# Reshaping a nanobody against a Hamiltosporidium protein

The target is a putative RNA-binding protein from Hamiltosporidium, possibly a single domain of it.

Target sequence: MIFRAHISNLHKSCTQETLLKEFKGYSNILEIKVPKNKYGYNKGYAFIDFSSSVEYLRFIKENNGTFINGKPIKIRKSKNSPLNENMVIYKK

Starting nanobody, numbered sequentially along the chain: EVQLVESGGGQVETGGSLRLSCQASGSTNGIYNMAWFRQRPGKEREFVATINIDTGVKTYGSSVKGRFTISRDNAKSTVYLQMNSLKPEDTAVYYCYALLYSGTSWGQGTQVTVSS

This is the structural model for those sequences.
């Protein structure tokens, strides 16, 4: 089962690398998706998928409200991960 | 970046075993974890197993838990999927996946066919 968290209030400079480095204390992150605008900056939110419910709940509890690049992030539970989508779409 | 090459797919009878391999090459120091996904004909892709490269922590999808085992080599550039007690519903294309600090990478997939 895959557990998805929604992170909002992200500084526009945050990337997948920024977030993975921030969250390196977790072993079960399966994907981070950081949607970007046409200028290459993130849209202020991201999704993080976990393969463990224990790490997922710990992640939300420990990181909600922490500062990344000077802004306090907000984390909430989200719906199912899109990792179940057809693989052909992901060849880029 | 990172390229992933799967091997070990094929045909096997119900109850049989197969071992899949996925070898990572390129900037492999930037890999956070590696995983297996599968896609059955006409179905959405589903999670099979994952292993964190540094900690060795493993997680399995409920449909394969107890039958499949993910592991890695000492160099942490190759992962394996040992598939035991195979069933016809395990018939799928199996994809290797890597989550990188800088992105993601997918293999091209390897076909596994389990006949009754």
């Amino acid at each position: 089962m895959i557990f998805r968290a929604h992170i909002s209030n992200l500084h526009k400079s945050c990337t997948q690398e920024t977030l993975l480095k921030e969250f390196k204390g977790y072993s079960n992150i399966l994907e981070i998706k950081v949607p970007k605008n046409k200028y290459g900056y993130n849209k202020g939110y991201a999704f993080i998928d976990f393969s463990s419910s224990v790490e997922y709940l710990r992640f939300i509890k420990e990181n909600n409200g922490t500062f990344i690049n000077g802004k306090p992030i907000k984390i909430r539970k989200s719906k199912n991960s899109p990792l179940n989508e057809n693989m052909v779409i992901y060849k880029k | 970046e990172v390229q992933l090459v799967e091997s070990g797919g094929g045909q096997v009878e119900t109850g049989g075993s197969l071992r899949l391999s996925c070898q990572a090459s390129g900037s492999t120091n930037g890999i956070y974890n590696m995983a297996w996904f599968r896609q059955r004909p006409g179905k959405e892709r589903e999670f099979v197993a994952t292993i964190n490269i540094d900690t060795g922590v493993k997680t399995y999808g409920s449909s394969v838990k107890g039958r499949f085992t993910i592991s890695r080599d000492n160099a942490k550039s190759t992962v394996y999927l040992q598939m035991n007690s195979l069933k016809p519903e395990d018939t799928a294309v199996y994809y290797c996946y890597a989550l990188l600090y800088s992105g993601t990478s997918w293999g091209q997939g390897t076909q596994v066919t389990v006949s009754s």

All structures and effects described here come from computer predictions, and none has been checked by experiment.

## The CDR loops and target residues 16–30

Problem: What do T59H in the nanobody's CDR2 and L100N in its CDR3 do together?

Solution: They are predicted to impair binding severely. In the starting design, Thr59 hydrogen-bonds to target Asn28 and rests against Ser51, while the Leu100 backbone bonds to target Gln16. The variant has no reliable placement on the target. Histidine may be too bulky, but either swap could be responsible.

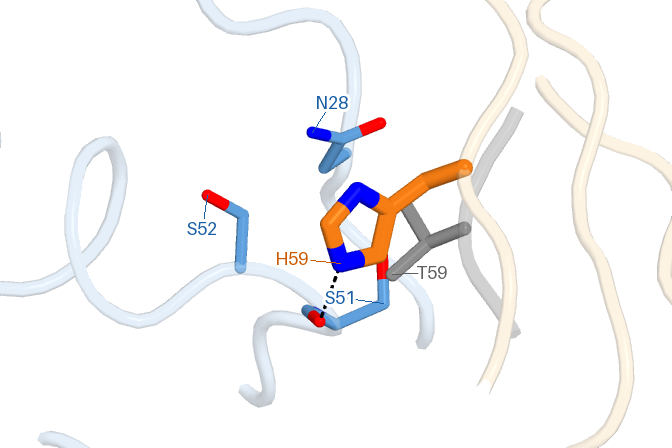
T59H near target Asn28, Ser51 and Ser52, with the old side chain gray, the new one orange and target residues blue. In every panel, a dashed line is a polar contact in that particular model; the text follows the consensus of the predictions, so the two can differ.

Problem: How does Y97V, at the base of CDR3, affect binding?

Solution: This swap alone is predicted to impair binding greatly, leaving no dependable model of the complex. The nanobody's Tyr97 lies against target Leu30 and hydrogen-bonds to its backbone. Valine is much shorter and has no hydroxyl, so it probably supplies neither contact.

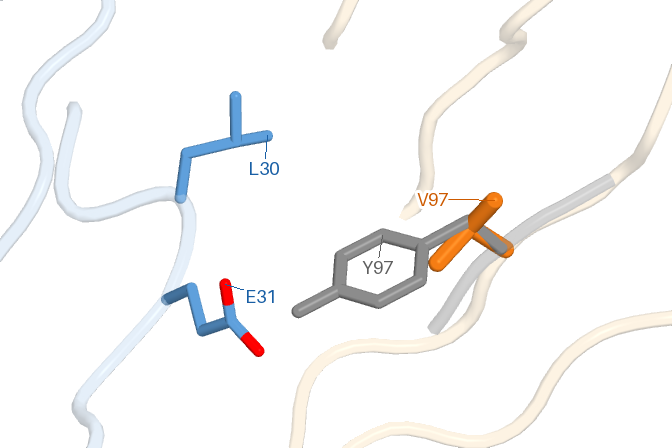
Y97V near target Leu30 and Glu31, with the variant overlaid on the earlier pose.

Problem: What happens with Y32L and N33F in CDR1, plus L99A and Y101G in CDR3?

Solution: The set is predicted to impair binding sharply, and the docking becomes uncertain. The nanobody's Tyr32, Leu99 and Tyr101 all cover target Leu20, while Tyr32 and Asn33 bond to the target backbone at Tyr26 and Ile29, respectively. Shrinking three side chains plausibly uncovers a hydrophobic patch, although no one swap can be blamed.

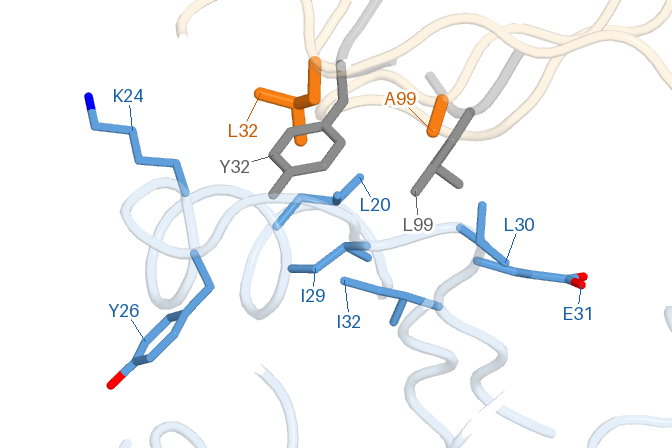
Y32L and L99A around target Leu20, Tyr26, Ile29 and Leu30.

Problem: How does V57P in CDR2 fare alongside Y101F, S102G and G103F in CDR3?

Solution: Together they are predicted to impair binding. Pro57 keeps valine's contact with target Ser27, and Phe101 still covers Leu20 and Lys21. The backbone bond to target Gln16 shifts from nanobody position 103 to Gly102. However, the backbone bond between position 101 and target Glu17 disappears, as does the bond from nanobody Thr55 to Ser27, and those losses may contribute.

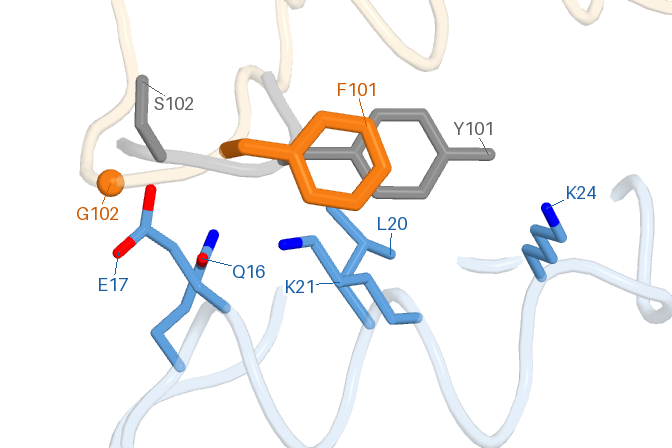
Y101F and S102G beside target Gln16, Glu17, Leu20 and Lys21.

Problem: What does L99Q do in CDR3?

Solution: It is predicted to impair binding drastically, with no convincing bound arrangement. The nanobody's Leu99 nestles among target Leu20, Ile29, Leu30 and Glu31. Glutamine's polar amide is probably a poor match for these mostly greasy neighbors.

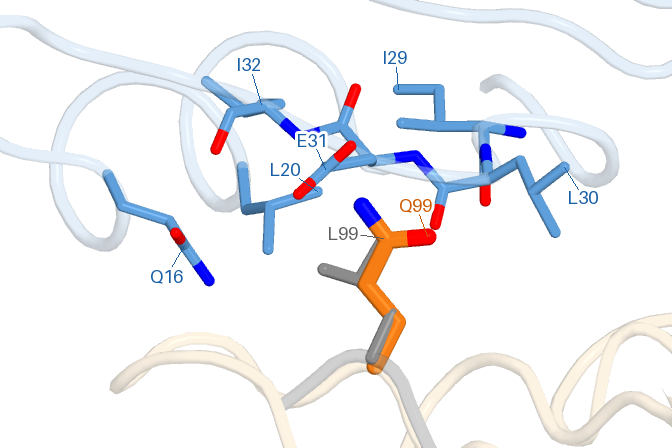
L99Q among target Leu20, Ile29, Leu30 and Glu31, with the variant overlaid on the earlier pose.

Problem: What about two phenylalanines, through N33F and L99F?

Solution: The pair is predicted to impair binding heavily, and its position on the target is unresolved. Phenylalanine cannot make a side-chain hydrogen bond to the backbone of target Ile29 in place of Asn33, and it may crowd the space Leu99 fills. These effects cannot be separated here.

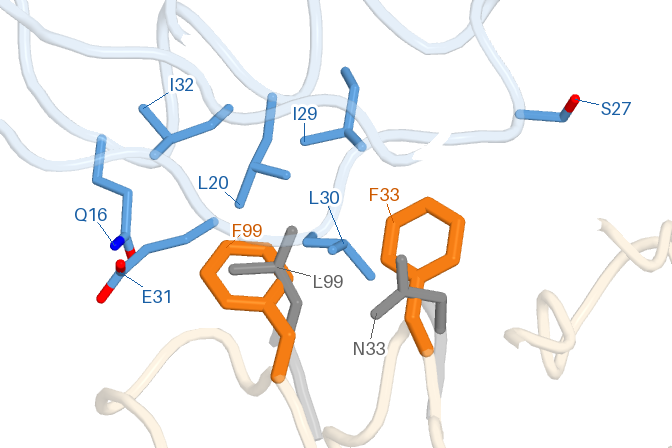
L99F and N33F near target Leu20, Ser27, Ile29 and Leu30.

## CDR2 and its surroundings

Problem: Does I53M in CDR2 change anything?

Solution: It is predicted to leave binding about the same. Neither isoleucine nor methionine makes lasting contact with the target from here, which probably explains the indifference. The swap is not kept.

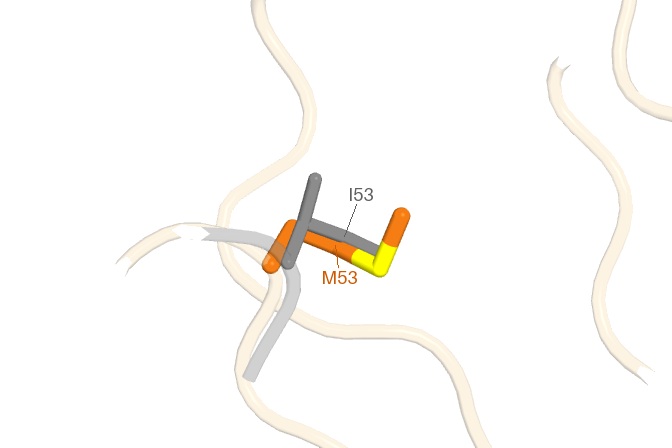
I53M, with the old nanobody overlaid on the new pose and no target residue near enough to draw.

Problem: What is the effect of T50M, also in CDR2?

Solution: Predicted binding is essentially unchanged. The nanobody's Thr50 touches target Leu30, and the longer methionine reaches Asn28 as well. That extra contact brings no clear gain, so the starting sequence remains the best design so far.

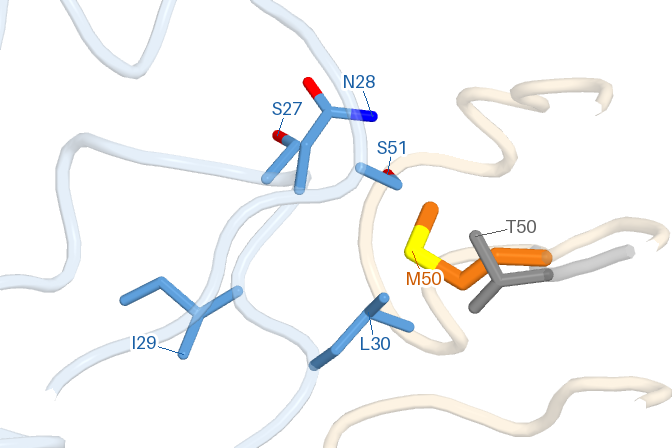
T50M beside target Asn28 and Leu30.

## Around target Leu20 and Glu17

Problem: How do Y32F in CDR1 and L99I in CDR3 fare together?

Solution: They are predicted to impair binding markedly, and no trustworthy complex emerges. Phe32 lacks the hydroxyl available to tyrosine for bonding to the backbone of target Tyr26. Isoleucine branches closer to the backbone than leucine and may fit poorly against target Ile29 and Leu30. Either change could matter.

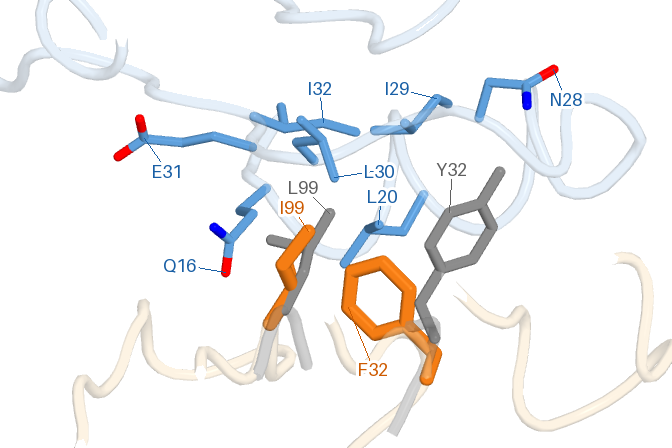
L99I and Y32F near target Leu20, Ile29, Leu30 and Glu31.

Problem: What if Y32F is paired with Y101W in CDR3?

Solution: This combination is predicted to improve binding, and it becomes the best design so far. Phe32 gives up the Tyr26 bond and the Ile29 contact, and lies against target Leu20 and Lys24. Trp101 retains tyrosine's backbone bond to target Glu17 and its contacts with Leu20 and Lys21, and adds Lys24. Both rings plausibly suit the hydrocarbon stems of the lysines, though their separate contributions are unknown. Since Phe32 is tolerated here, L99I looks the likelier culprit in the previous variant.

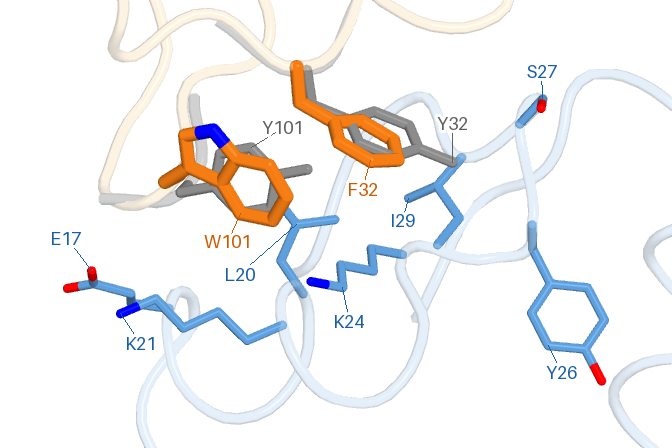
Y101W and Y32F against target Glu17, Leu20, Lys21 and Lys24.

Problem: What follows from adding T28V in CDR1, I53M and V57T in CDR2, and S102R in CDR3?

Solution: The four are predicted to improve binding, and all carry forward. Ser102 only grazes the target, whereas Arg102 lies along target Glu17 and forms a salt bridge with it. Nanobody positions 28 and 53 stay clear of the interface, and Thr57 merely brushes target Ser27. Two hydrogen bonds are lost, from Thr55 to target Ser27 and from Trp101 to target Glu17. The charge pair is the likeliest source of the gain, but it is not isolated here.

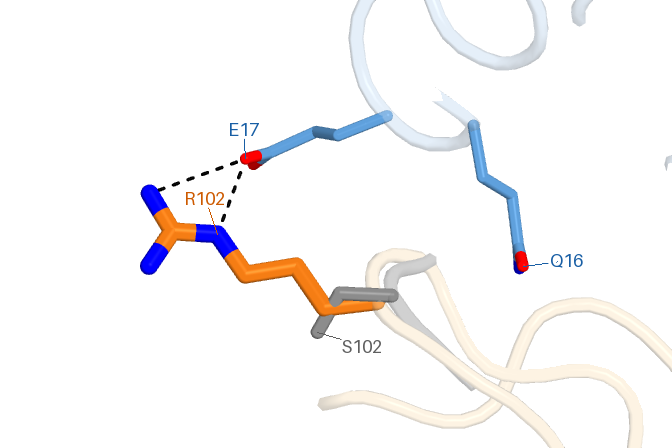
S102R beside target Gln16 and Glu17.

Problem: What does R102Y do at that CDR3 position?

Solution: It is predicted to impair binding, so arginine stays. Tyrosine loses both the salt bridge and the packing with target Glu17, and only skims Gln16. This single swap supports the idea that a positive charge is useful here.

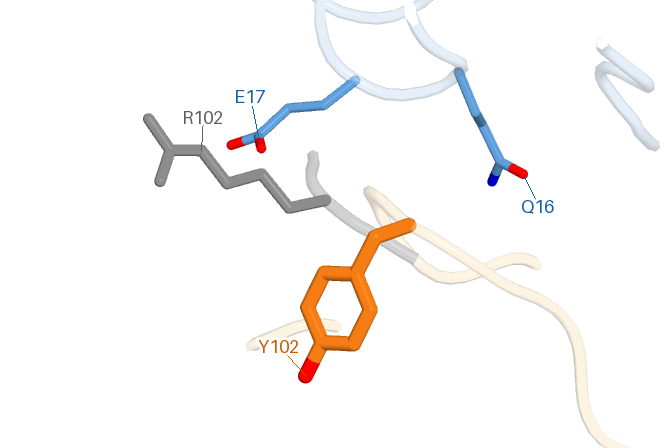
R102Y beside target Gln16 and Glu17.

Problem: How does the nanobody respond to F32V in CDR1 with G103Q in CDR3?

Solution: These swaps are predicted to impair binding badly, leaving the bound geometry in doubt. Valine is probably too short to span target Leu20 and Lys24 as Phe32 does. Gly103 bonds to target Gln16 through its backbone, and adding a side chain might distort the loop. Either explanation could hold.

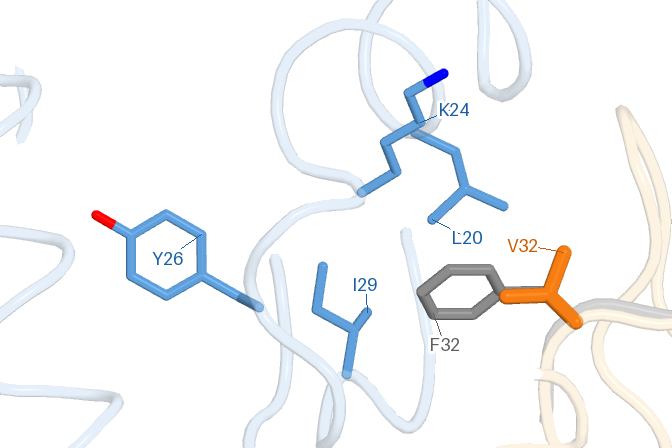
F32V near target Leu20 and Lys24, with the variant overlaid on the earlier pose.

## Around target Leu30 and the neighboring helix

Problem: What happens with L99M in CDR3?

Solution: The swap is predicted to impair binding and is dropped. Methionine keeps leucine's contacts with target Ile29, Leu30 and Glu31, and also touches Leu20 and Ile32. Elsewhere, the framework gains contacts while nanobody Thr59 loses a bond to target Ser51. The contacts do not readily explain the decline, though a more flexible side chain may cost more to hold in place.

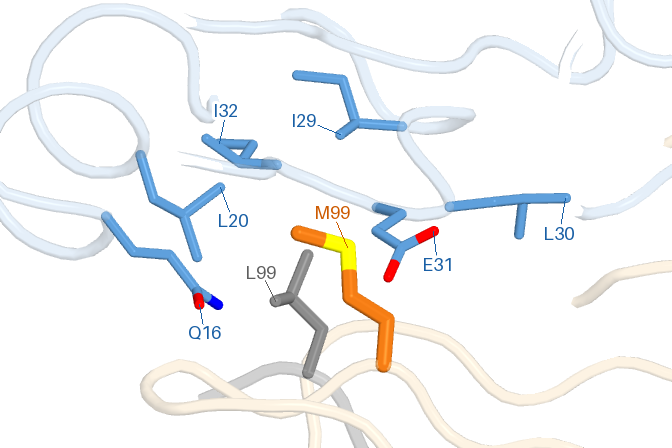
L99M among target Leu20, Ile29, Leu30, Glu31 and Ile32.

Problem: What does T50M do in the best design so far?

Solution: Here it is predicted to improve binding, and it is kept. As before, methionine adds target Asn28 to threonine's contact with Leu30. Hydrogen bonds also appear from nanobody Arg45 to the backbone of target Leu83, from Thr59 to Asn28, and from the Trp101 backbone to Gln16. The same swap was neutral in the starting design, so its value seems to depend on the surrounding sequence.

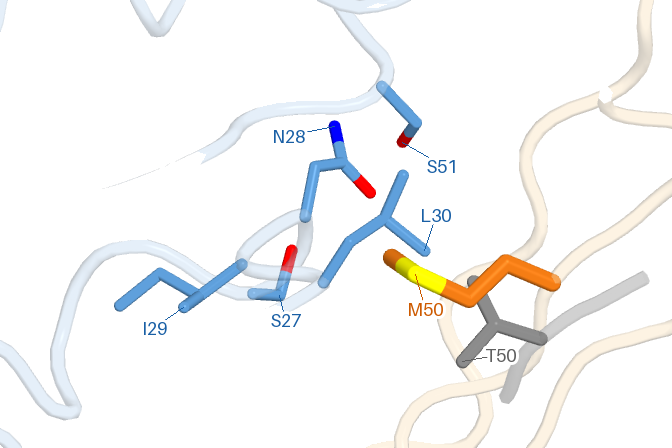
T50M beside target Asn28, Ile29 and Leu30.

Problem: What comes of changing CDR3 with Y97N, L99I, L100M and R102S?

Solution: The variant is predicted to impair binding severely and has no well-defined pose. It removes the tyrosine that bonds to target Leu30 and touches Leu83, reshapes the side chain at 99, and gives up the charge facing target Glu17. Met100 could in principle keep the backbone bond to target Gln16. Several causes are plausible, and none is singled out.

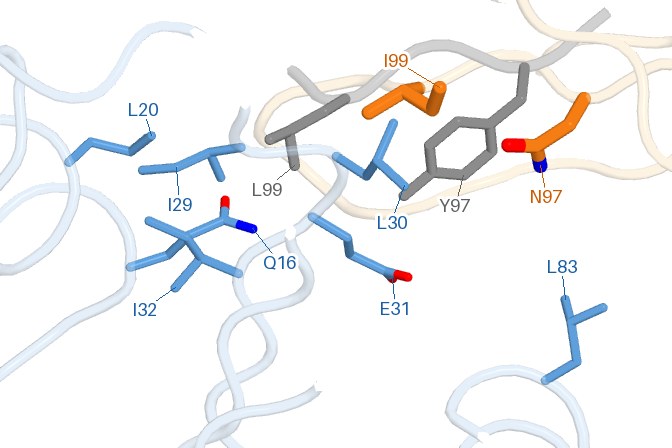
L99I and Y97N near target Leu20, Leu30, Glu31 and Leu83.

Problem: How do F32T in CDR1 and R102G in CDR3 work out?

Solution: They are predicted to impair binding greatly. Thr32 hardly reaches target Leu20 and misses Lys24, while Gly102 trades the Glu17 salt bridge for a backbone bond to target Gln16. Nanobody Asn33 also loses its bond to target Ile29, and Trp101 lets go of Gln16 and Lys24. The smaller pair appears to loosen both loops.

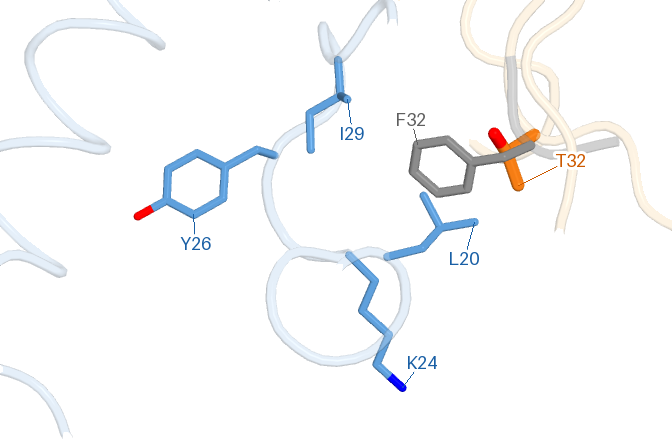
F32T near target Leu20 and Lys24.

Problem: What is the result of L99F with T104K, both in CDR3?

Solution: This pair is predicted to impair binding sharply. Thr104 scarcely meets target Glu31, and Lys104 forms a salt bridge with it. Phe99, however, leaves target Leu20 and Ile29 and touches Gln16 and Ile32 instead, while nanobody Phe32 and Trp101 both lose target Lys24. The larger ring may disturb the hydrophobic cluster, although the lysine's own effect is unknown.

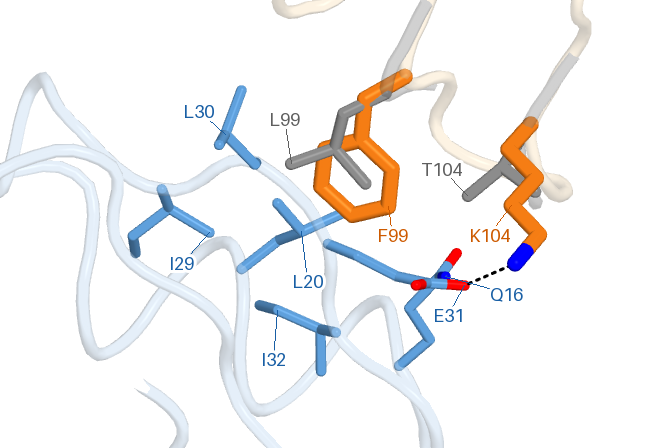
L99F and T104K near target Gln16, Leu20, Ile29, Glu31 and Ile32.

## The whole interface

The best design overall carries T28V, Y32F, T50M, I53M, V57T, Y101W and S102R. It is predicted to bind far better than the starting nanobody, with a confidently modelled interface.

Final sequence: EVQLVESGGGQVETGGSLRLSCQASGSVNGIFNMAWFRQRPGKEREFVAMINMDTGTKTYGSSVKGRFTISRDNAKSTVYLQMNSLKPEDTAVYYCYALLWRGTSWGQGTQVTVSS

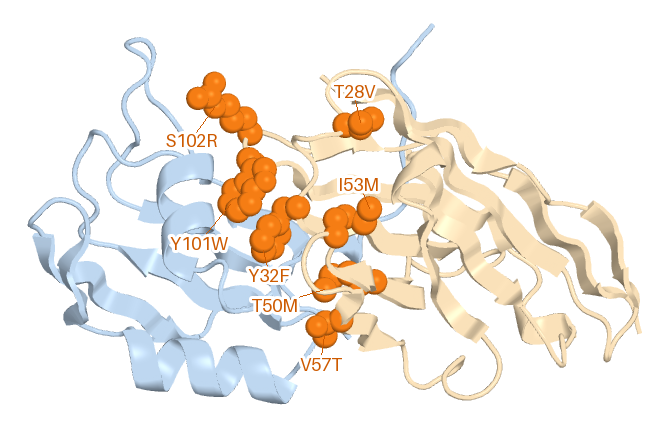
The final complex, with the target pale blue, the nanobody pale orange and the changed side chains as orange spheres.

The predictions favor a snug hydrophobic cover over target Leu20, Ile29 and Leu30. Leucine at nanobody position 99 is central, and every variant replacing it fares worse. Aromatic rings at 32 and 101, best as Phe and Trp together, extend that cover to the target's lysines. Met50 adds packing on target Asn28 and Leu30, with a benefit that depends on context.

Around this core, the models favor Tyr97 bonding to the backbone of target Leu30 and Arg102 pairing with target Glu17. The best design also keeps Asn33 bonded to the target backbone, Thr59 bonded to target Asn28, and the CDR3 backbone at 100, 101 and 103 bonded to target Gln16. Its framework, never varied, contributes too: Phe37 and Phe47 cover target Ile2 and Leu30, while Gln39, Arg45, Tyr95 and Trp106 meet target residues 82–87.

The predictions argue against shortening Tyr97, making position 99 polar or altering its shape, and removing the charge at 102. Small side chains at 32, and replacements for Asn33, Thr59 or Gly103, also look risky, though they appear only alongside other swaps. Extra contacts, even a new salt bridge, do not guarantee better predicted binding.